# A nanobody against a Triticeae disease resistance protein

Target, a disease resistance N-terminal domain-containing protein: MAGVGVGTGAMNSLLGKLTALLSDEYNLLKRVRKEIQFLERELSGMRVLLERLADMEEKLDGLAKGWRDRVRDLSYDIEDCIDRFMDRLGSGDAKPKFMKRTARRLKTLWARHDIATQIKELKTRVMEESERRDRGSTSLTRVTTVQRRRWR

Starting nanobody (VHH): QVQLVESGGGLVQAGDSLTLSCAASGRTSSIFSMGWFRQHPGKEREFVASIILINGITYYADSVKGRFTISRDDVKNMVYLQMNSLKPEDTAVYYCAASWRAIVRLSPDDIDYWGQGTQVTVSS

Modelled complex:
Amino acid sequence: MAGVGVGTGAMNSLLGKLTALLSDEYNLLKRVRKEIQFLERELSGMRVLLERLADMEEKLDGLAKGWRDRVRDLSYDIEDCIDRFMDRLGSGDAKPKFMKRTARRLKTLWARHDIATQIKELKTRVMEESERRDRGSTSLTRVTTVQRRRWR
Amino acid sequence: QVQLVESGGGLVQAGDSLTLSCAASGRTSSIFSMGWFRQHPGKEREFVASIILINGITYYADSVKGRFTISRDDVKNMVYLQMNSLKPEDTAVYYCAASWRAIVRLSPDDIDYWGQGTQVTVSS
Repeated sequence: MAGVGVGTGAMNSLLGKLTALLSDEYNLLKRVRKEIQFLERELSGMRVLLERLADMEEKLDGLAKGWRDRVRDLSYDIEDCIDRFMDRLGSGDAKPKFMKRTARRLKTLWARHDIATQIKELKTRVMEESERRDRGSTSLTRVTTVQRRRWR
Repeated sequence: QVQLVESGGGLVQAGDSLTLSCAASGRTSSIFSMGWFRQHPGKEREFVASIILINGITYYADSVKGRFTISRDDVKNMVYLQMNSLKPEDTAVYYCAASWRAIVRLSPDDIDYWGQGTQVTVSS
């Protein structure tokens, strides 16, 4: 089975917390809510890309494992920030200034891990694998069909 | 690919209960949100209820809160919509929907897979 093991586990844990914060139970400042929405969207997209790559290759190669590991490291860093934020929300200590600092911290962590570049590389890899499979299959099928018709 | 098959629709009277089921098959590991939409005649599909598969968090449209309950069975890859205290306004085609995104407030644009729909008709 293609494994996105520990990295996926950390990402799923974080995604769970992000979705909880976006529920009706929390009254977040717009800026913080938008940052959490952004993280949820991007991490969900990365998870799908990793799943697609794993499906196409049966096993992740070293490069794909590297992307998984970087996602895991990002997920731990973001989750640590989110955990402190949720603790402050629960105790009523989450003042507007603290919420703004949290939004900035999340943005900084995202940028520091250089995830935008890695998403671009991962998308390219998935697209190249998909095109290779389609082109090979389509080309062989068409050539074989034409040759068989003539072969009589 | 993911295939969604709804069942359980039908004709009922106002005040009755009905349970819709959605069976998901195929490559379901990529699905993180599932839910129900409905379409009234001549209108666009509107959100009814959703569930986030990784943590079980649910969300409901205001018009169904307290009357409808979404639930899941992860082993069977099933999602259910329990509809209680049905009203004529609930008459619609109900669609099972699935998304790769973990989003609590689903819109039709977030949906990657749709079922074929099941008719629910509530007579007065």

The site is mostly helical. One stretch of the target, including Leu15, Gly16, Thr19 and Ala20, faces the binder's CDR2 loop. Another, including Glu40, Arg41, Ser44, Arg47 and Val48, faces CDR3 and CDR1.

Numbering is sequential along each chain, with no antibody scheme, and all substitutions are in the binder. Every structure and binding outcome here is computed rather than measured.

## CDR2 and CDR3 along the helices

After Ile57→Leu + Arg101→Pro, does binding go down?

Prediction: Yes, sharply. Ile57 originally rests on target Ala20, while Arg101 sits near the like charge of target Arg41. The variant has no reliable pose. Proline removes that repulsion but may distort CDR3, although either substitution could be responsible.

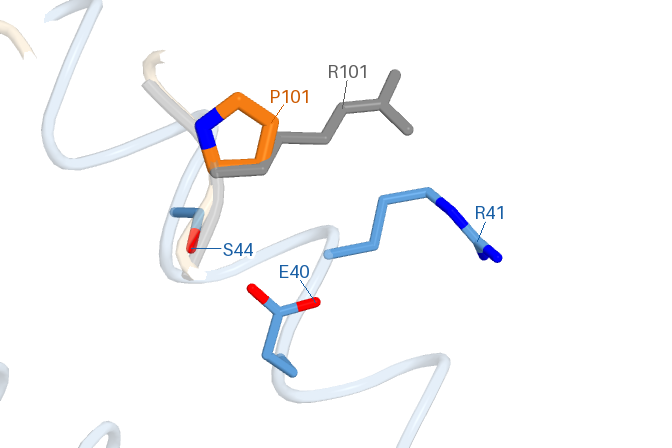
Arg101→Pro overlaid on the earlier pose, with the old side chain gray, the new one orange, and target Glu40, Arg41 and Ser44 blue. Each close-up shows one of several predicted models, with close polar atoms joined by dashes; the text follows the consensus of the predictions, so the two can differ.

Claim: the Asn55→Phe variant and the starting design bind about equally. True or false?

Prediction: False; the variant binds far worse. Asn55 hydrogen-bonds to target Thr19 and the backbone of Gly16. A phenyl ring can make neither bond and may crowd the helix, though the variant cannot be placed with confidence.

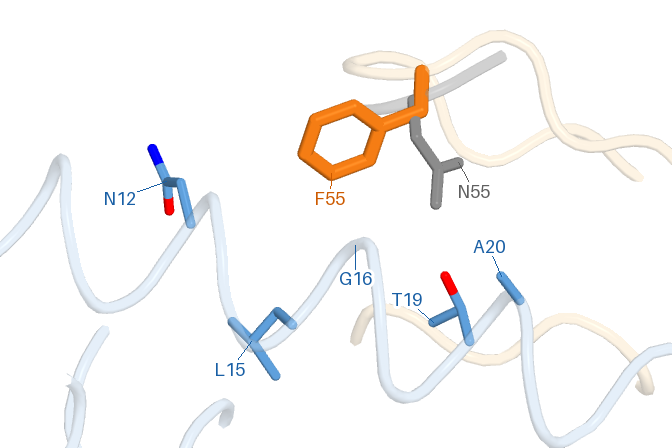
Asn55→Phe overlaid on the earlier pose, beside target Gly16 and Thr19.

In what direction, if any, would Ile103→Val + Arg105→Gly move binding?

Prediction: Downward. Ile103 lies against target Glu40, while Arg105 has no lasting target contact. Valine offers less surface and glycine may loosen the loop, but the new pose is uncertain and the effects cannot be separated.

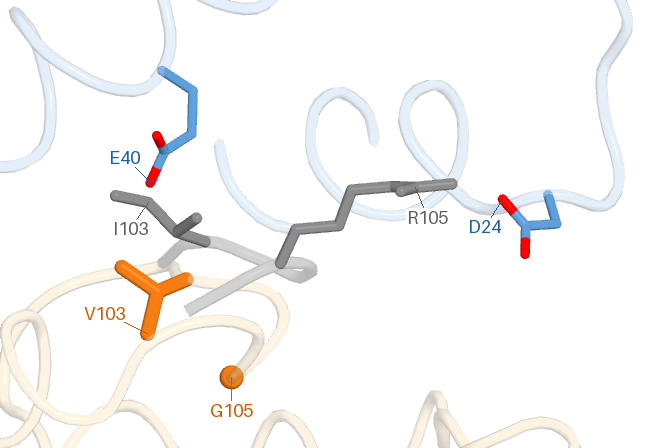
Ile103→Val + Arg105→Gly, with target Asp24 and Glu40.

Does Arg101→Tyr + Arg105→Gly leave binding unchanged?

Prediction: No, binding goes down. Tyrosine removes the positive charge near target Arg41, yet no dependable pose emerges. This loss and the previous one share Arg105→Gly, which casts suspicion on the glycine without isolating it.

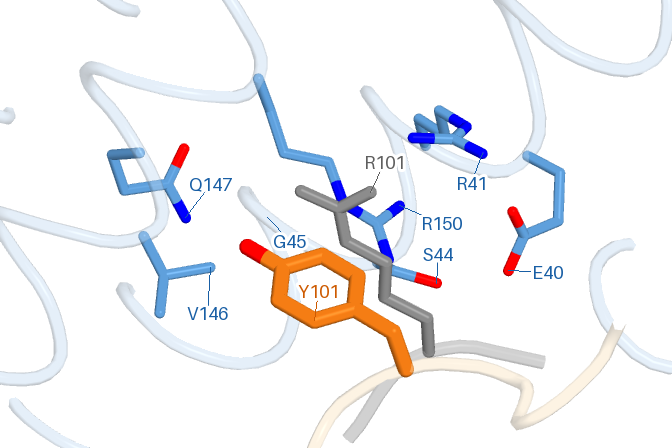
Arg101→Tyr, with target Arg41, Ser44 and Arg150.

After Ile52→Asn, does binding drop?

Prediction: Yes, it drops. Ile52 leans on target Thr19, whose methyl group suits a nonpolar neighbour. A polar amide probably covers it less well, though the variant's placement is unsure.

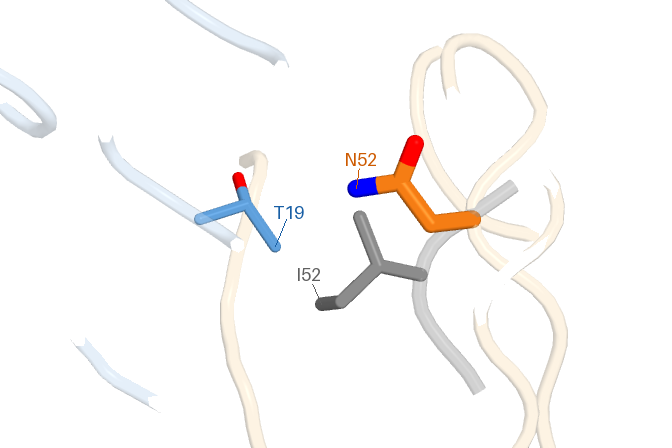
Ile52→Asn, with target Thr19.

## Around target Arg47 and Val48

Claim: the Phe32→Leu variant and the starting design bind about equally. True or false?

Prediction: False; the variant binds better. Both side chains touch target Arg47, but with leucine the binder shifts. Binder Ser29 gains a backbone hydrogen bond to Arg47, and Arg101 meets target Glu40. In exchange, Lys65 loses its salt bridge to target Asp24, Ala102 loses its backbone bond to target Ser44, and Arg27 nears the like-charged target Arg52.

These mixed changes do not clearly explain the gain, though the smaller residue may let the loops settle better. This becomes the best design so far.

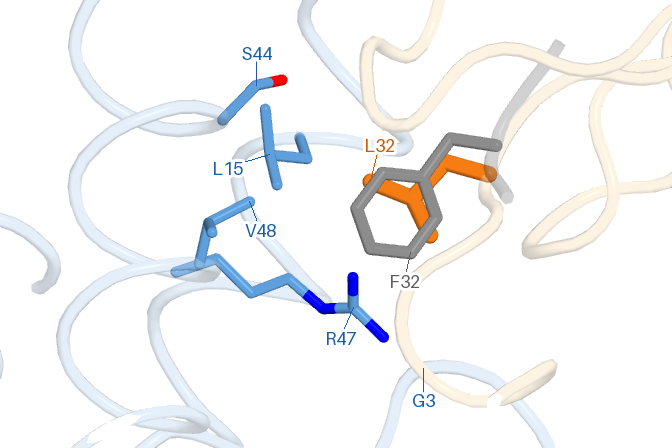
Phe32→Leu, with target Leu15, Arg47 and Val48.

Which way, if any, would Trp100→Leu move binding?

Prediction: Upward. Tryptophan spreads across target Ser44, Gly45, Val48 and Arg150. Leucine keeps the Val48 contact and adds a backbone hydrogen bond to target Arg47.

The binder moves again: Ala102 regains its bond to target Ser44, Ile103 meets target Glu40, and Leu53 reaches target Met1. Arg27 leaves target Arg52, while Ser29's bond and Ile54's contact with target Gly16 disappear. Less bulk plausibly seats CDR3 better against the helix. Leu100 is carried forward with Leu32.

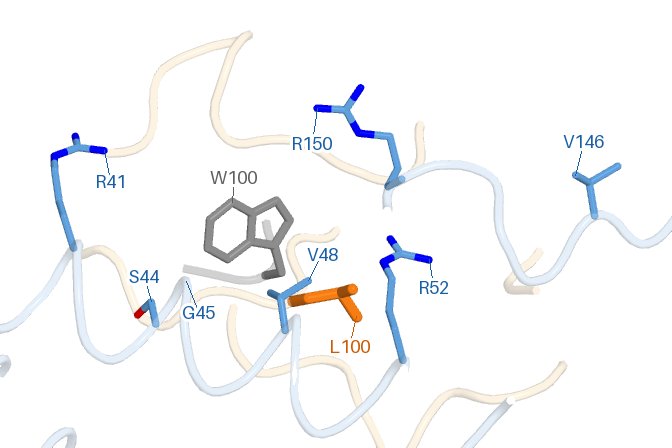
Trp100→Leu, with target Ser44, Gly45, Val48 and Arg150.

## Around target Glu40, Arg41 and Leu15

Does Thr28→Ile + Val104→Asp leave binding unchanged?

Prediction: No, binding falls steeply. Thr28 only grazes target Met1, whereas Val104 touches target Thr19 and makes a backbone hydrogen bond to Glu40. Repulsion between aspartate and that glutamate is a likely cause, but the paired substitutions and an unreliable pose leave this open.

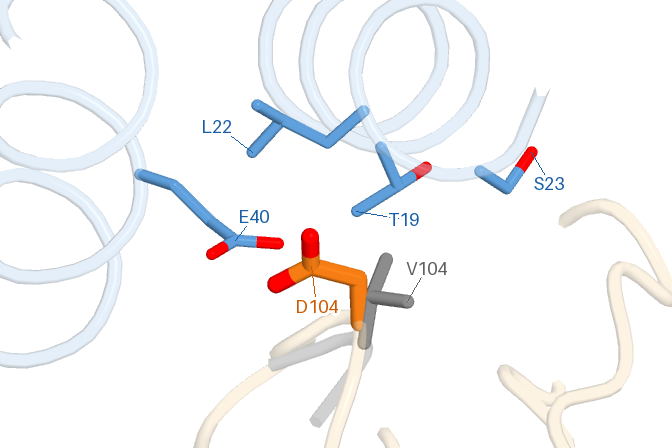
Val104→Asp overlaid on the earlier pose, beside target Thr19 and Glu40.

After Asp110→Val, does binding go down?

Prediction: Yes, a long way. Asp110 forms a salt bridge with target Arg41, which valine cannot replace. The variant finds no convincing pose, suggesting that this charge pair helps anchor CDR3.

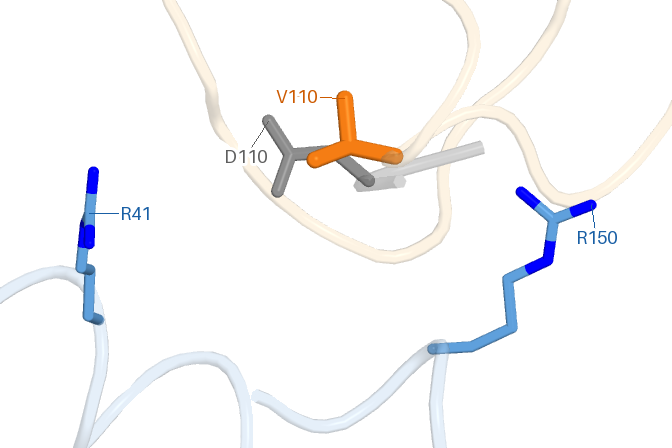
Asp110→Val, with target Arg41 and Arg150.

Claim: the Ile54→Asp variant and the best design so far bind about equally. True or false?

Prediction: False; the variant binds far worse. Ile54 only brushes target Asn12, Leu15 and Gly16, so lost contact seems too small an explanation. The new pose is uncertain, but drawing a carboxylate out of water beside Leu15 could be costly.

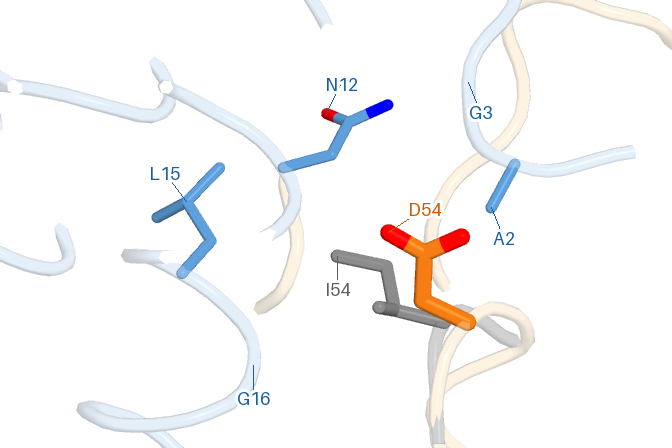
Ile54→Asp overlaid on the earlier pose, beside target Asn12, Leu15 and Gly16.

In what direction, if any, would Ala102→Leu move binding?

Prediction: Steeply downward. Leucine keeps alanine's contact with target Leu15 and its backbone bond to Ser44, and also reaches target Thr19. However, the binder shifts, separating Leu53 from target Met1 and Arg101 from target Ser44. The larger side chain may act as a wedge.

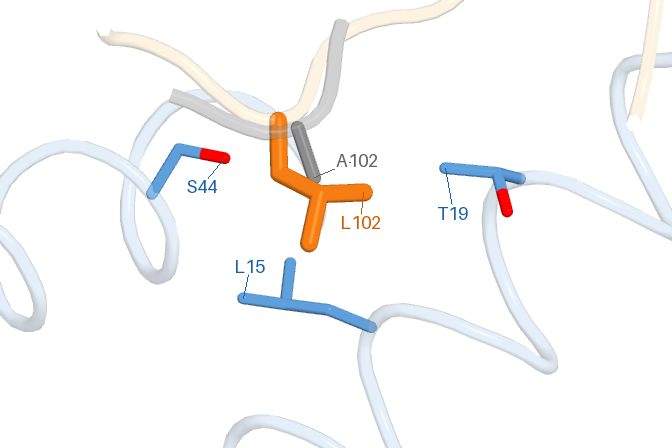
Ala102→Leu, with target Leu15, Thr19 and Ser44.

Does the reversal Leu32→Phe leave binding unchanged?

Prediction: No, binding falls greatly. The ring keeps target Arg47 and adds Asn12 and Leu15. Elsewhere, Ile52 loses target Thr19, and Ile103 loses target Glu40 and Arg41. Extra contact in CDR1 apparently comes at the expense of the other loops.

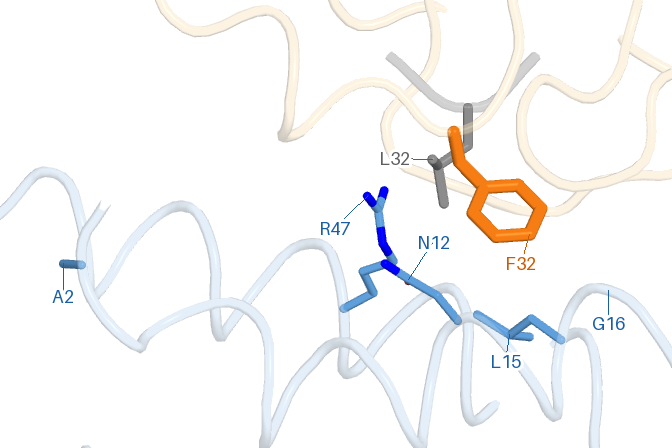
Leu32→Phe, with target Asn12, Leu15 and Arg47.

## The surface around target Thr19

After Thr28→Gln + Val104→His, does binding go down?

Prediction: No, it goes up. His104 gives up valine's contact with target Thr19 and lies against Leu22, Gln37 and Glu40, keeping the backbone bond to Glu40 and adding a side-chain hydrogen bond to it. Elsewhere, Leu32 meets target Asn12, Ile54 regains target Gly16, and Tyr59 bonds to the backbone of target Thr19.

Gln28 has no persistent target contact, so histidine is the likelier contributor, although it is not tested alone. Both substitutions are kept.

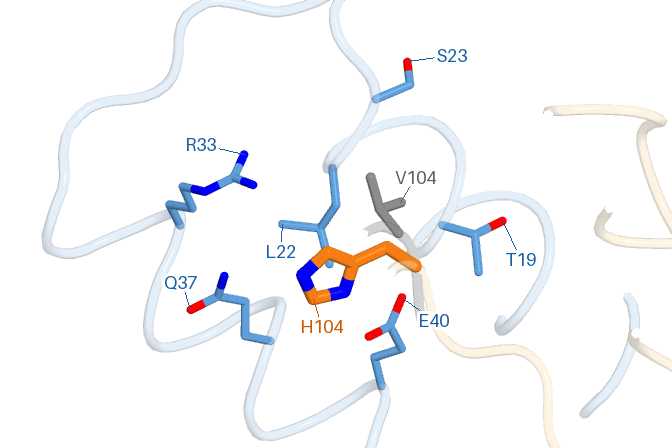
Val104→His, with target Leu22, Gln37 and Glu40.

Claim: the Tyr59→Phe + Pro108→Val variant and the best design so far bind about equally. True or false?

Prediction: False; the variant binds better. Phe59 loses tyrosine's hydrogen bond to the target Thr19 backbone, resting against that residue instead while still touching target Ser23. Position 108 makes no steady target contact in either form. Nonpolar contact may suit position 59, or replacing proline may relax CDR3. Both substitutions are carried forward.

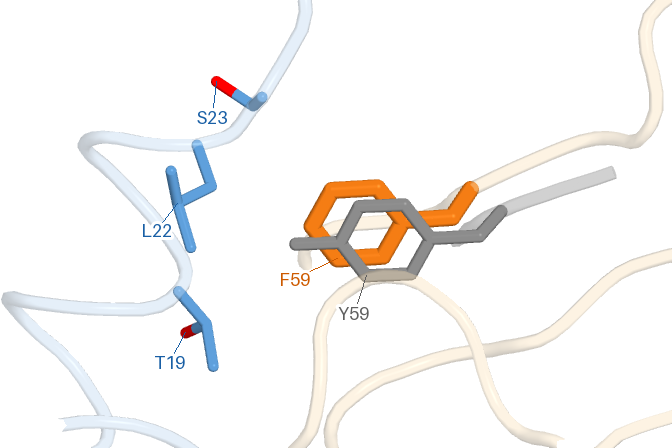
Tyr59→Phe, with target Thr19, Leu22 and Ser23.

Which way, if any, would Ile54→Phe + His104→Arg move binding?

Prediction: Far downward. Ile54 now fits against target Asn12, Leu15 and Gly16, and His104 hydrogen-bonds to target Gln37 and Glu40. Arginine's charge would seem to suit Glu40, but either replacement may be too large. No trustworthy pose shows which.

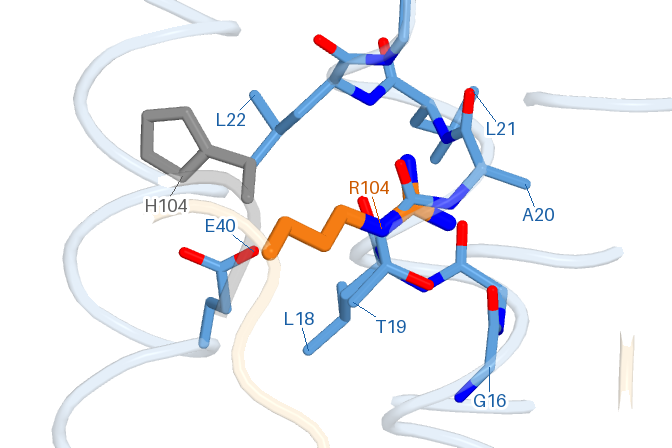
His104→Arg overlaid on the earlier pose, beside target Thr19, Leu22 and Glu40.

Does Asn55→Leu + Asp110→Tyr leave binding unchanged?

Prediction: No, binding drops heavily. The variant, whose pose is unresolved, lacks both the amide that bonds to target Gly16 and Thr19 and the charge that pairs with target Arg41. The earlier single substitutions at these positions suggest that both losses matter.

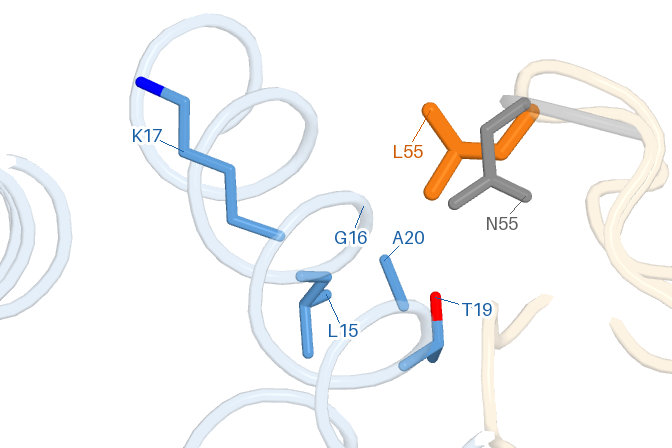
Asn55→Leu overlaid on the earlier pose, beside target Gly16 and Thr19.

After Leu32→Arg + Ile57→Phe, does binding go down?

Prediction: Yes, by a wide margin. Leu32 touches target Arg47, where arginine would bring a like charge. Ile57 sits on target Ala20, where a ring may not fit. With no reliable pose, either explanation remains possible.

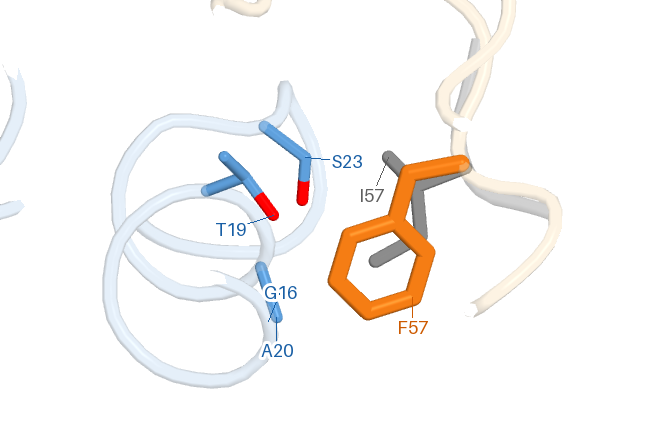
Ile57→Phe overlaid on the earlier pose, beside target Thr19, Ala20 and Ser23.

## What this target wants

The best design overall carries Thr28→Gln + Phe32→Leu + Tyr59→Phe + Trp100→Leu + Val104→His + Pro108→Val. It has a confidently modelled interface and is predicted to bind far better than the start.

Final sequence: QVQLVESGGGLVQAGDSLTLSCAASGRQSSILSMGWFRQHPGKEREFVASIILINGITFYADSVKGRFTISRDDVKNMVYLQMNSLKPEDTAVYYCAASLRAIHRLSVDDIDYWGQGTQVTVSS

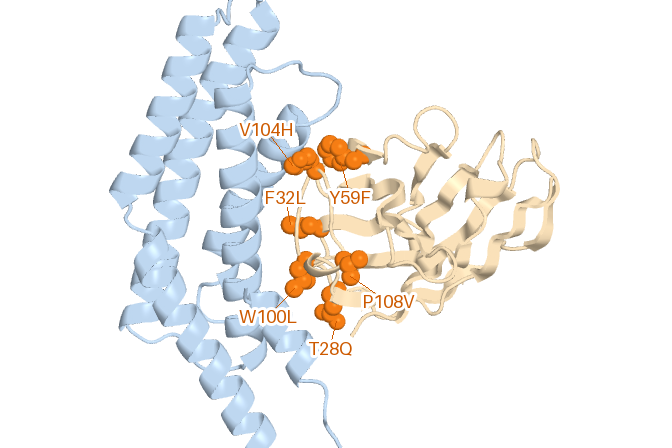
The final complex, with the target pale blue, the binder pale orange and the substituted side chains as orange spheres.

The predictions favor moderate nonpolar side chains around target Arg47 and Val48, with leucine preferred over the original aromatics at binder positions 32 and 100. Beside target Leu15, they favor keeping Ala102 small. Along target Asn12 to Ser23, binder Ile52, Ile54, Ile57 and Phe59 supply a nonpolar surface.

The favored polar anchors are Asn55 for target Gly16 and Thr19, Asp110 for target Arg41, and probably His104 for target Gln37 and Glu40. The final model also pairs binder Lys65, Asp109 and Asp112 with target Asp24, Arg149 and Arg150, respectively, though no substitution tests those salt bridges.

The predictions argue against removing the anchors, putting polar residues at binder positions 52 or 54, and, less certainly, introducing glycine or proline into CDR3. They also disfavor bulk that gains a local contact while lifting other parts of the binder off the helices.